# Fitting a minibinder to a DUF1292 protein

The starting design is an 84-residue minibinder that lays its first helix across the strands of a DUF1292 domain-containing protein from Peptoclostridium. Its C-terminal loop, or tail, runs alongside.

Target: MEPFRIIVMEKDLESGMLTNEITSYKIDKGGELIGAVHAEKTADGYVIDIKLTTDRDLEDWEYSAVFDYYDIEALGEDIVSAEEDTSFFNPVWAVRLKMDDDDEKMEAIIQSLTERHMAELESVYEEIKDKREDYREFDETPHVLD

Starting binder: SIRVEVEVDGEIIELEQDPEKKNMSTKEAAAAIIQQLMNVLLELQLEPAPDAPPPTKEELEEILDEVKEELGVERKFHFPFPKR

This is the structural model for those sequences.
């Protein structure tokens, strides 16, 4: 996969607008799964908000199944928090990281995060491939379902 | 440097990347601009102007595709289009 440079812009929490680029990080793979990145200034320094998403468009049943089977604890090293975000047409996991001045450390954390996300997605896709019937919507074709 | 200006719902979005400052190729700098545009569009969608409906998924796709074509970006991105 092609290397990617993540541009981290500061979000002004009062206006909600992205303002200045404050840093950037190079990662070797998985950058295409990062749907959004910004930083927020807090009393203790910057927090980076990363929105991880899927590598493909999903049918409605797959959307539900991916959230059901995705183990969010798989993301849980060197992060502040991670949570599901249902505000998007694709699944999103919103991850917050504490920003550190050591660029190499931050790049390693982000690279490990994206690799964990990729691995968990692949595991989920394999797990759900035979589960479509568990998510089938009712239709009006009676007596076909036996 | 590479510079893009896009108007969305009356808002002017201006993005710039200088490949020499970050030791990037021109191709990498163009991809970084697309990533920045995705971030800005997401925030505009999440906090839309009070009197305007938010852009549709199709409108956001058109904006991204036009800029990708203008910059010659072939790299695939997965923008998690907001529902609102």
């Amino acid at each position: 996969m092609e290397p990617f440079r993540i541009i981290v812009m500061e979000k002004d929490l009062e206006s909600g607008m992205l303002t200045n680029e404050i840093t950037s990080y190079k990662i070797d793979k998985g950058g295409e799964l990062i749907g959004a990145v910004h930083a927020e200034k807090t009393a203790d320094g910057y927090v980076i908000d990363i929105k991880l998403t899927t590598d493909r468009d999903l049918e409605d049943w797959e959307y539900s199944a991916v959230f059901d089977y995705y183990d969010i604890e798989a993301l849980g090293e060197d992060i502040v928090s991670a949570e599901e975000d249902t505000s998007f047409f694709n699944p999103v996991w919103a991850v917050r990281l504490k920003m550190d001045d050591d660029d190499e450390k931050m790049e390693a954390i982000i690279q490990s995060l994206t690799e964990r996300h990729m691995a968990e997605l692949e595991s989920v896709y394999e797990e759900i491939k035979d589960k479509r019937e568990d998510y089938r919507e009712f239709d009006e074709t009676p007596h076909v379902l036996d | 440097s590479i510079r893009v200006e896009v108007e969305v719902d009356g808002e002017i979005i201006e993005l710039e990347q200088d490949p020499e400052k970050k030791n990037m190729s021109t191709k990498e700098a163009a991809a970084a601009i697309i990533q920045q545009l995705m971030n800005v569009l997401l925030e505009l969608q999440l906090e839309p102007a009070p009197d305007a409906p938010p852009p549709t998924k199709e409108e956001l796709e058109e904006i991204l595709d036009e800029v990708k074509e203008e910059l010659g970006v072939e790299r695939k991105f997965h923008f998690p289009f907001p529902k609102r």

Helix 1 meets the target's F4, I7, K11, L18 and A36, while the tail stretches from the target's E2 past D55 to F88 and F89. All structures and binding effects here are computed, with nothing measured. Each mutant is built on and compared with the reference, the best design up to that point. Mutations always refer to the binder.

## Helix 1 and the tail

What affinity change should we expect from Q35->N? A predicted decrease. The shorter amide still touches target F4 and hydrogen-bonds to the backbone of target I7, so the contacts offer no clear explanation.

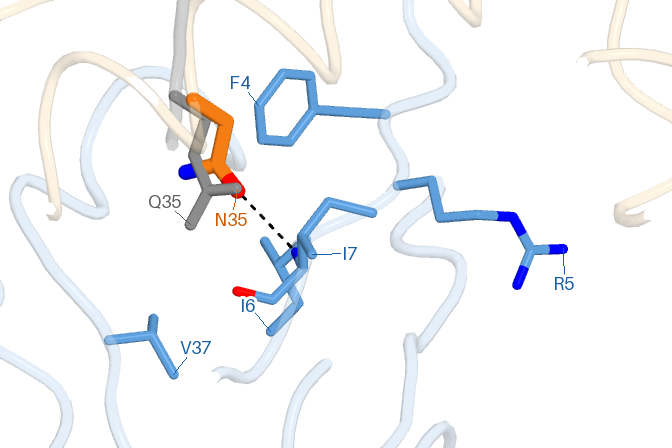
Q35->N near target F4 and I7, with the old side chain gray, the new one orange and target residues blue. Throughout, dashed lines are the polar contacts of just the one model drawn; a bond that most other predictions lack is treated as absent in the text.

What happens to affinity with H78->Q? It is predicted to hold steady. Histidine lies against target E32 and D55, whereas glutamine moves to target T53, apparently an even trade. We keep the starting design.

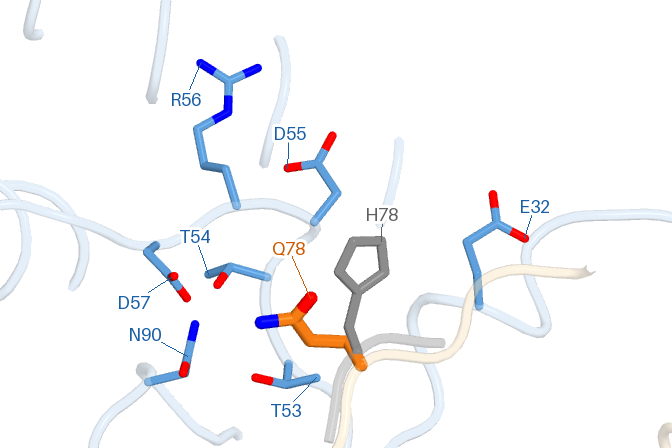
H78->Q with target E32, T53 and D55.

Is Q36->E/R75->Y/H78->F a stronger binder than the reference? No, it is predicted to be far weaker, and it has no reliable pose. A charge beside target I7 and M9 could be costly, as could losing the arginine near target E2, but we cannot separate the causes.

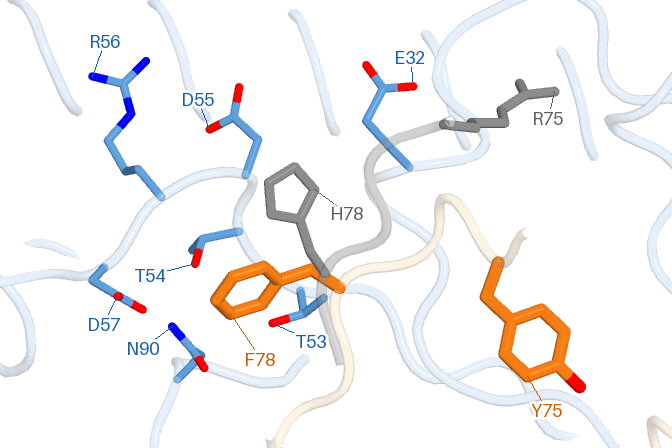
H78->F and R75->Y with target E32, D55 and D57.

Does Q35->N/N39->S come out better, worse or tied? Better, by prediction, and it becomes the reference. Serine keeps the contact with target A36 and the hydrogen bond to target V37's backbone. N35 now bonds to the backbone of target I34, and binder L42 reaches target A36. Since Q35->N alone loses, serine makes the difference in this pairing, perhaps by letting the helix settle closer.

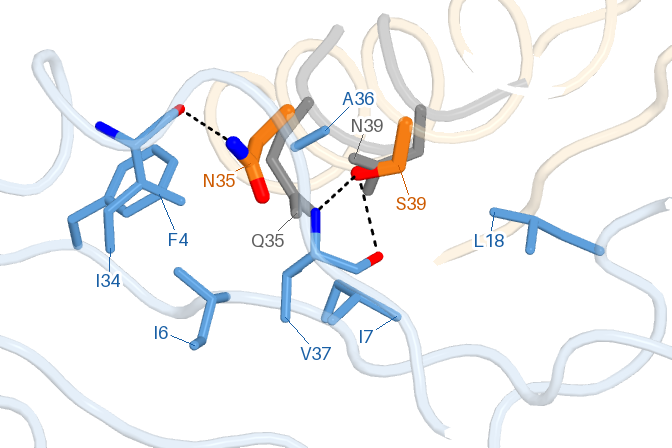
Q35->N/N39->S with target F4, I34, A36 and V37.

## The loops flanking the helices

What is the expected affinity change for E47->N? An increase, so we carry N47 forward. Both side chains rest against target G16, just past helix 1. A neutral amide may be easier to shield from water than a carboxylate, though the contacts themselves show no reason.

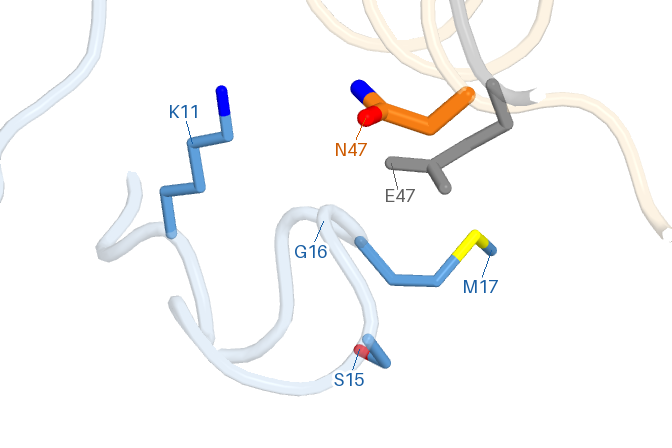
E47->N beside target S15, G16 and M17.

What does R75->F/F81->Q do to affinity? Predicted affinity falls. The ring at 75 touches target G31 and E32, but cannot replace arginine's salt bridge to E32 or its hydrogen bond to target E2's backbone. Q81 keeps its contacts with target F89, which suggests position 75 without proving it.

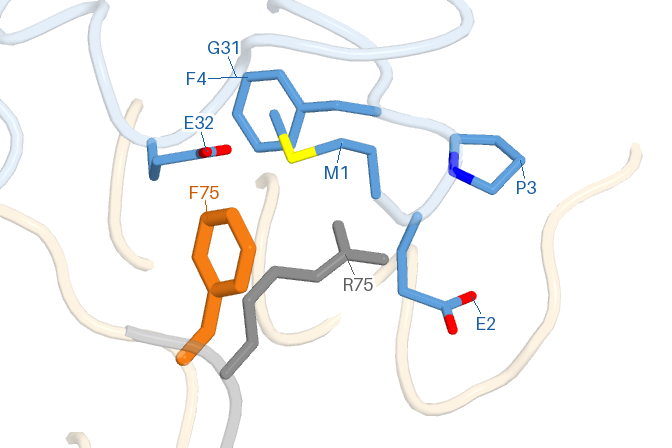
R75->F with target E2, F4, G31 and E32.

Does A32->L/S39->F bind more strongly than the reference? No, the prediction is far weaker, with no trustworthy placement of the binder. Two small residues facing target I7 and A36 become bulky, and they plausibly hold the helix off the strands.

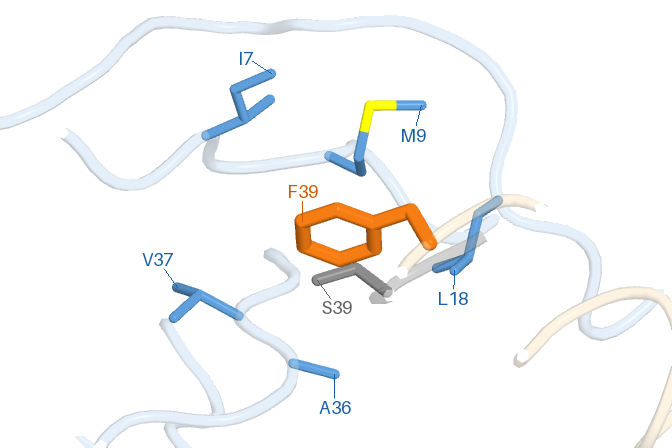
S39->F with target I7, A36 and V37.

Is L44->M/H78->R/P82->V better, worse or a tie? A computed tie, leaving the reference unchanged. M44 still touches target M17, and V82 still touches target F88. Arginine gives up histidine's contacts with target E32 and L33 for a salt bridge to target D57 and a hydrogen bond to target D55's backbone.

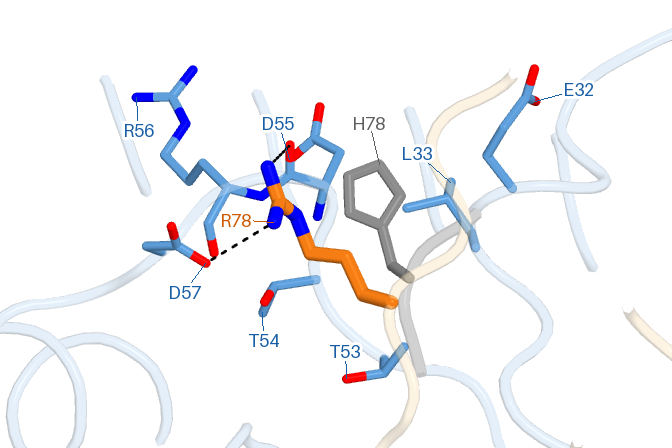
H78->R with target E32, D55, R56 and D57.

## Around the target's K11 and F89

How should we expect E43->Q/N47->E to change affinity? With a decrease. Neutralizing E43 removes its salt bridge to target K11, and E47 takes over that pairing. Moving the charge apparently does not compensate, and the mutant also undoes the helpful E47->N.

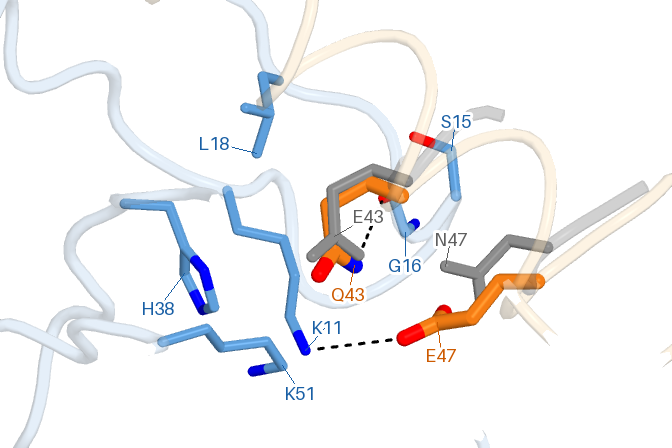
E43->Q/N47->E with target K11, G16 and L18.

What happens when we introduce K27->R/F81->R? Predicted affinity falls sharply. R27 preserves the salt bridge to target E2, though it fits less closely, and R81 stays against target F89. Trading a ring for a charge beside that aromatic residue may hurt, but the modest contact changes hardly account for so large a drop.

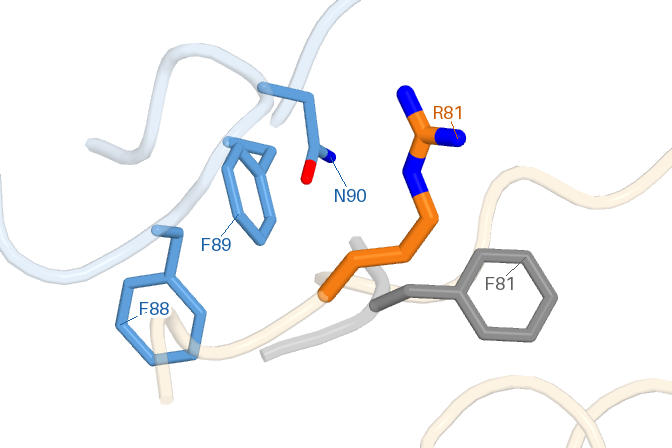
F81->R with target F88, F89 and N90.

Is E43->L a stronger binder than the reference? No, it is modelled as weaker. Leucine still touches target K11 and L18 but cannot form the salt bridge. This single mutation gives our clearest evidence that the charge matters, although binder N35 also switches hydrogen-bond partners.

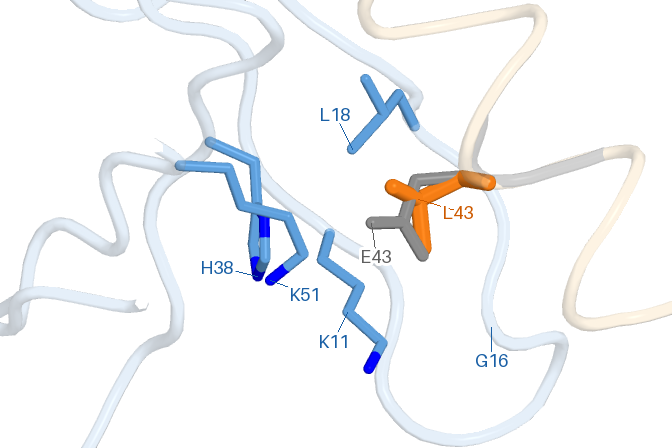
E43->L with target K11 and L18.

Would you call S39->Y/E43->W better, worse or tied? The prediction is far worse. The rings reach additional target residues, G35 and H38, but the salt bridge to target K11 and the hydrogen bond to target V37 both disappear. Extra bulk seems a poor substitute for these polar pairings.

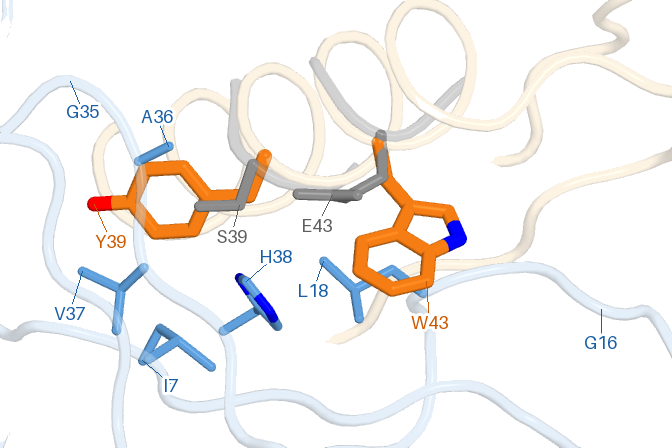
S39->Y/E43->W with target L18, A36, V37 and H38.

## The tail and the edges of helix 1

What affinity change is expected for E28->D/P82->Y? None to speak of, so the reference stays. Tyrosine adds target S87 to proline's contact with target F88, while position 28, previously only grazing the target, puts its negative charge near target E2. The effects may cancel, or both may be small.

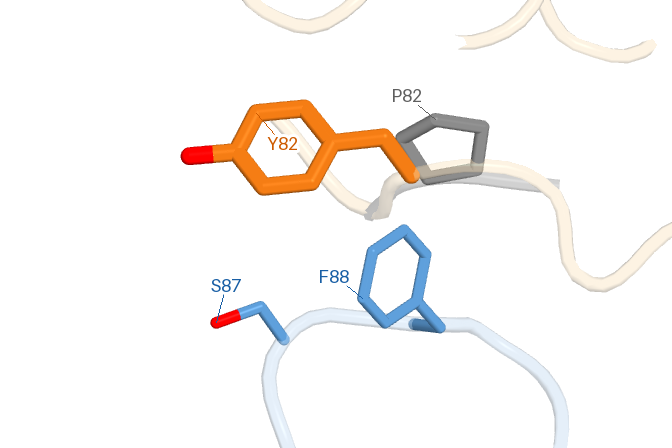
P82->Y with target S87 and F88.

How does affinity respond to M38->N/F79->I? It falls in the model. Methionine lies against target G35, but asparagine scarcely reaches it, and isoleucine loses phenylalanine's faint contact there. Glycine leaves room that larger hydrophobic residues may fill, though these two could also support the binder's own fold.

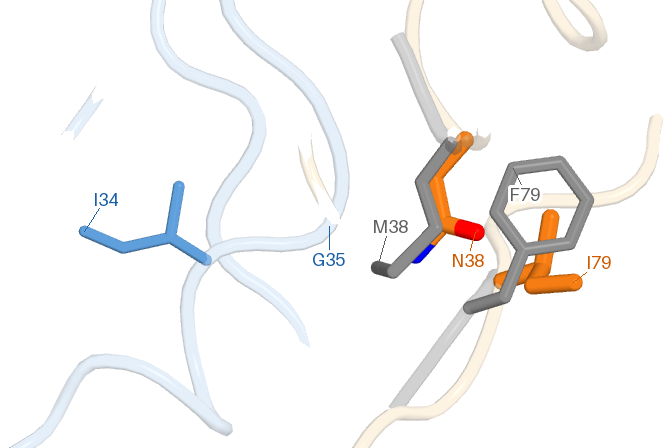
M38->N/F79->I with target I34 and G35.

Does M24->I/L42->I/F81->E bind more tightly than the reference? No, it is predicted to bind more weakly. I24 draws back from target R5, I42 loses target K51, and E81 sets a charge against target F89. Any of these could contribute.

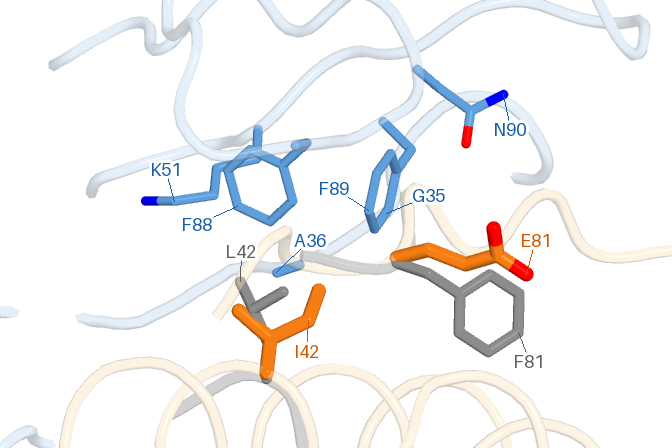
L42->I/F81->E with target A36, K51, F88 and F89.

Is L44->M/P55->A/H78->R better, worse or level? Better, as computed, and all three mutations enter the reference. M44 keeps touching target M17, and R78 again pairs with target D57, while binder R75 gains a salt bridge to target E2. The earlier tie shares L44->M/H78->R, so the difference lies in adding A55, keeping P82, or both. Position 55 makes no lasting target contact, so any effect there is presumably indirect.

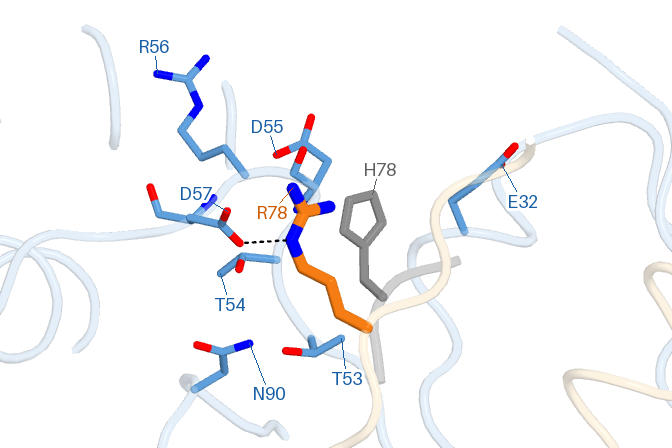
H78->R with target D55, R56 and D57.

What should we expect for the affinity of E43->N/M44->F/R78->T? A large predicted decrease. F44 still meets target M17, but N43 loses the salt bridge to target K11, and T78 gives up target D57 for T53 and T54. Removing charge pairs at both sites is a plausible cause.

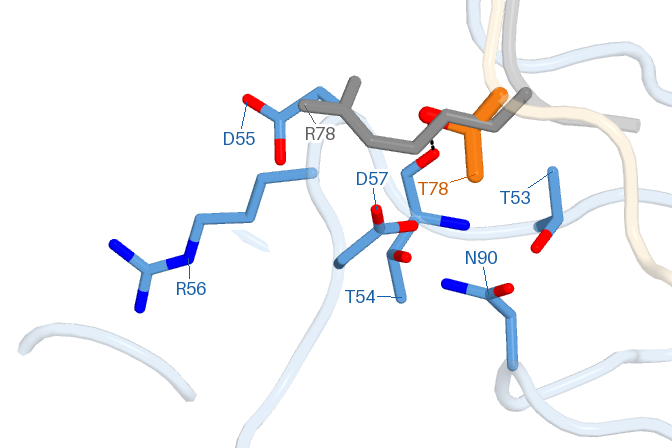
R78->T with target T53, T54, D55 and D57.

What happens to affinity with Q17->E/E28->D/F81->Y? It is predicted to fall. Position 17 trades a hydrogen bond with target E21 for a likely repulsion and leaves target I7. D28 remains peripheral, while Y81 keeps its backbone bond to target F89 but no longer nestles against it.

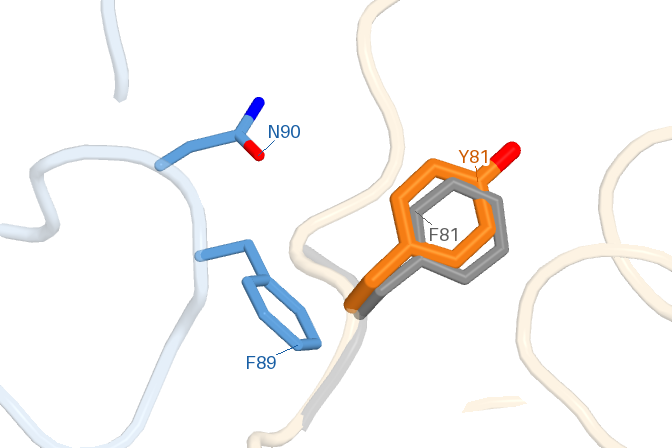
F81->Y with target F89 and N90.

Is S39->F/R78->A/K83->L stronger than the reference? No, it is computed to be far weaker. F39 reaches target M9, L18 and H38 but loses the hydrogen bond to target V37. A78 gives up the salt bridge to target D57, and L83 loses the bond to target T86's backbone. Again, an aromatic residue at 39 accompanies a large loss, though never as the only mutation.

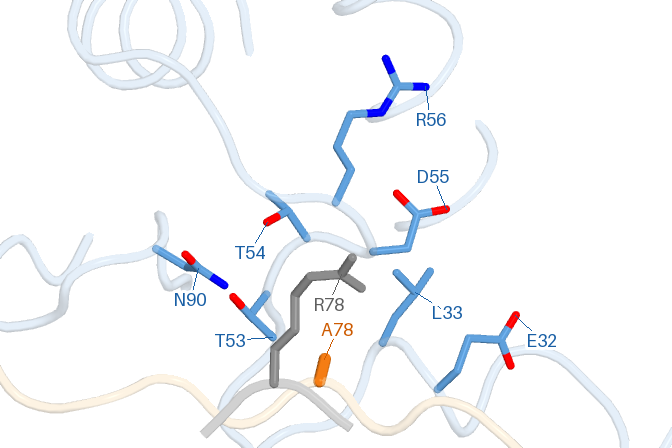
R78->A with target E32, L33 and D55.

## The whole interface

The best design carries Q35->N/N39->S/L44->M/E47->N/P55->A/H78->R. It is predicted to bind far better than the start, with a confidently modelled interface.

Final binder: SIRVEVEVDGEIIELEQDPEKKNMSTKEAAAAIINQLMSVLLEMQLNPAPDAPPATKEELEEILDEVKEELGVERKFRFPFPKR

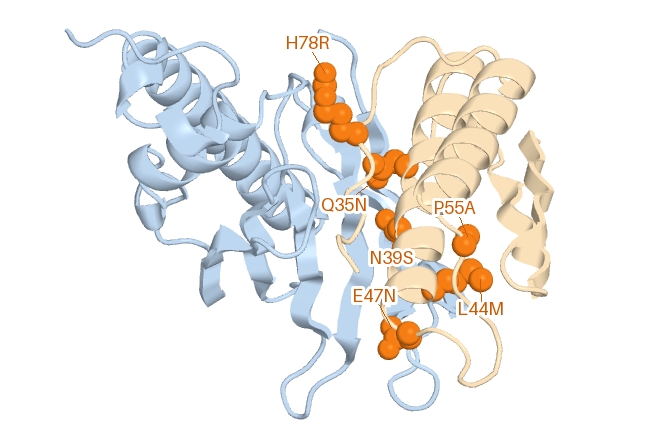
The final complex, with the target pale blue, the binder pale orange and side chains that differ from the start as orange spheres.

So what does this target want? Along helix 1, the predictions favor a small polar residue at 39, paired with N35, hydrogen-bonding to the backbones of target V37 and I34 respectively. They favor an acid at 43 for target K11 and a neutral amide at 47 beside target G16. With less direct evidence, they support a small residue at 32, hydrophobic M38 and L42, and an uncharged Q17 next to target E21.

In the tail, the favored design has arginines at 75 and 78, facing the target's acidic E2, E32 and D57, although R78 is never shown to help alone. F81 lies against target F89, and K83 hydrogen-bonds to the backbones of target T86 and S87. Position 82 appears tolerant.

The predictions argue against removing the charge at 43 and, from combined mutants only, against aromatic bulk at 39 or replacing R75 or F81. Touching more of the target does not by itself improve predicted binding.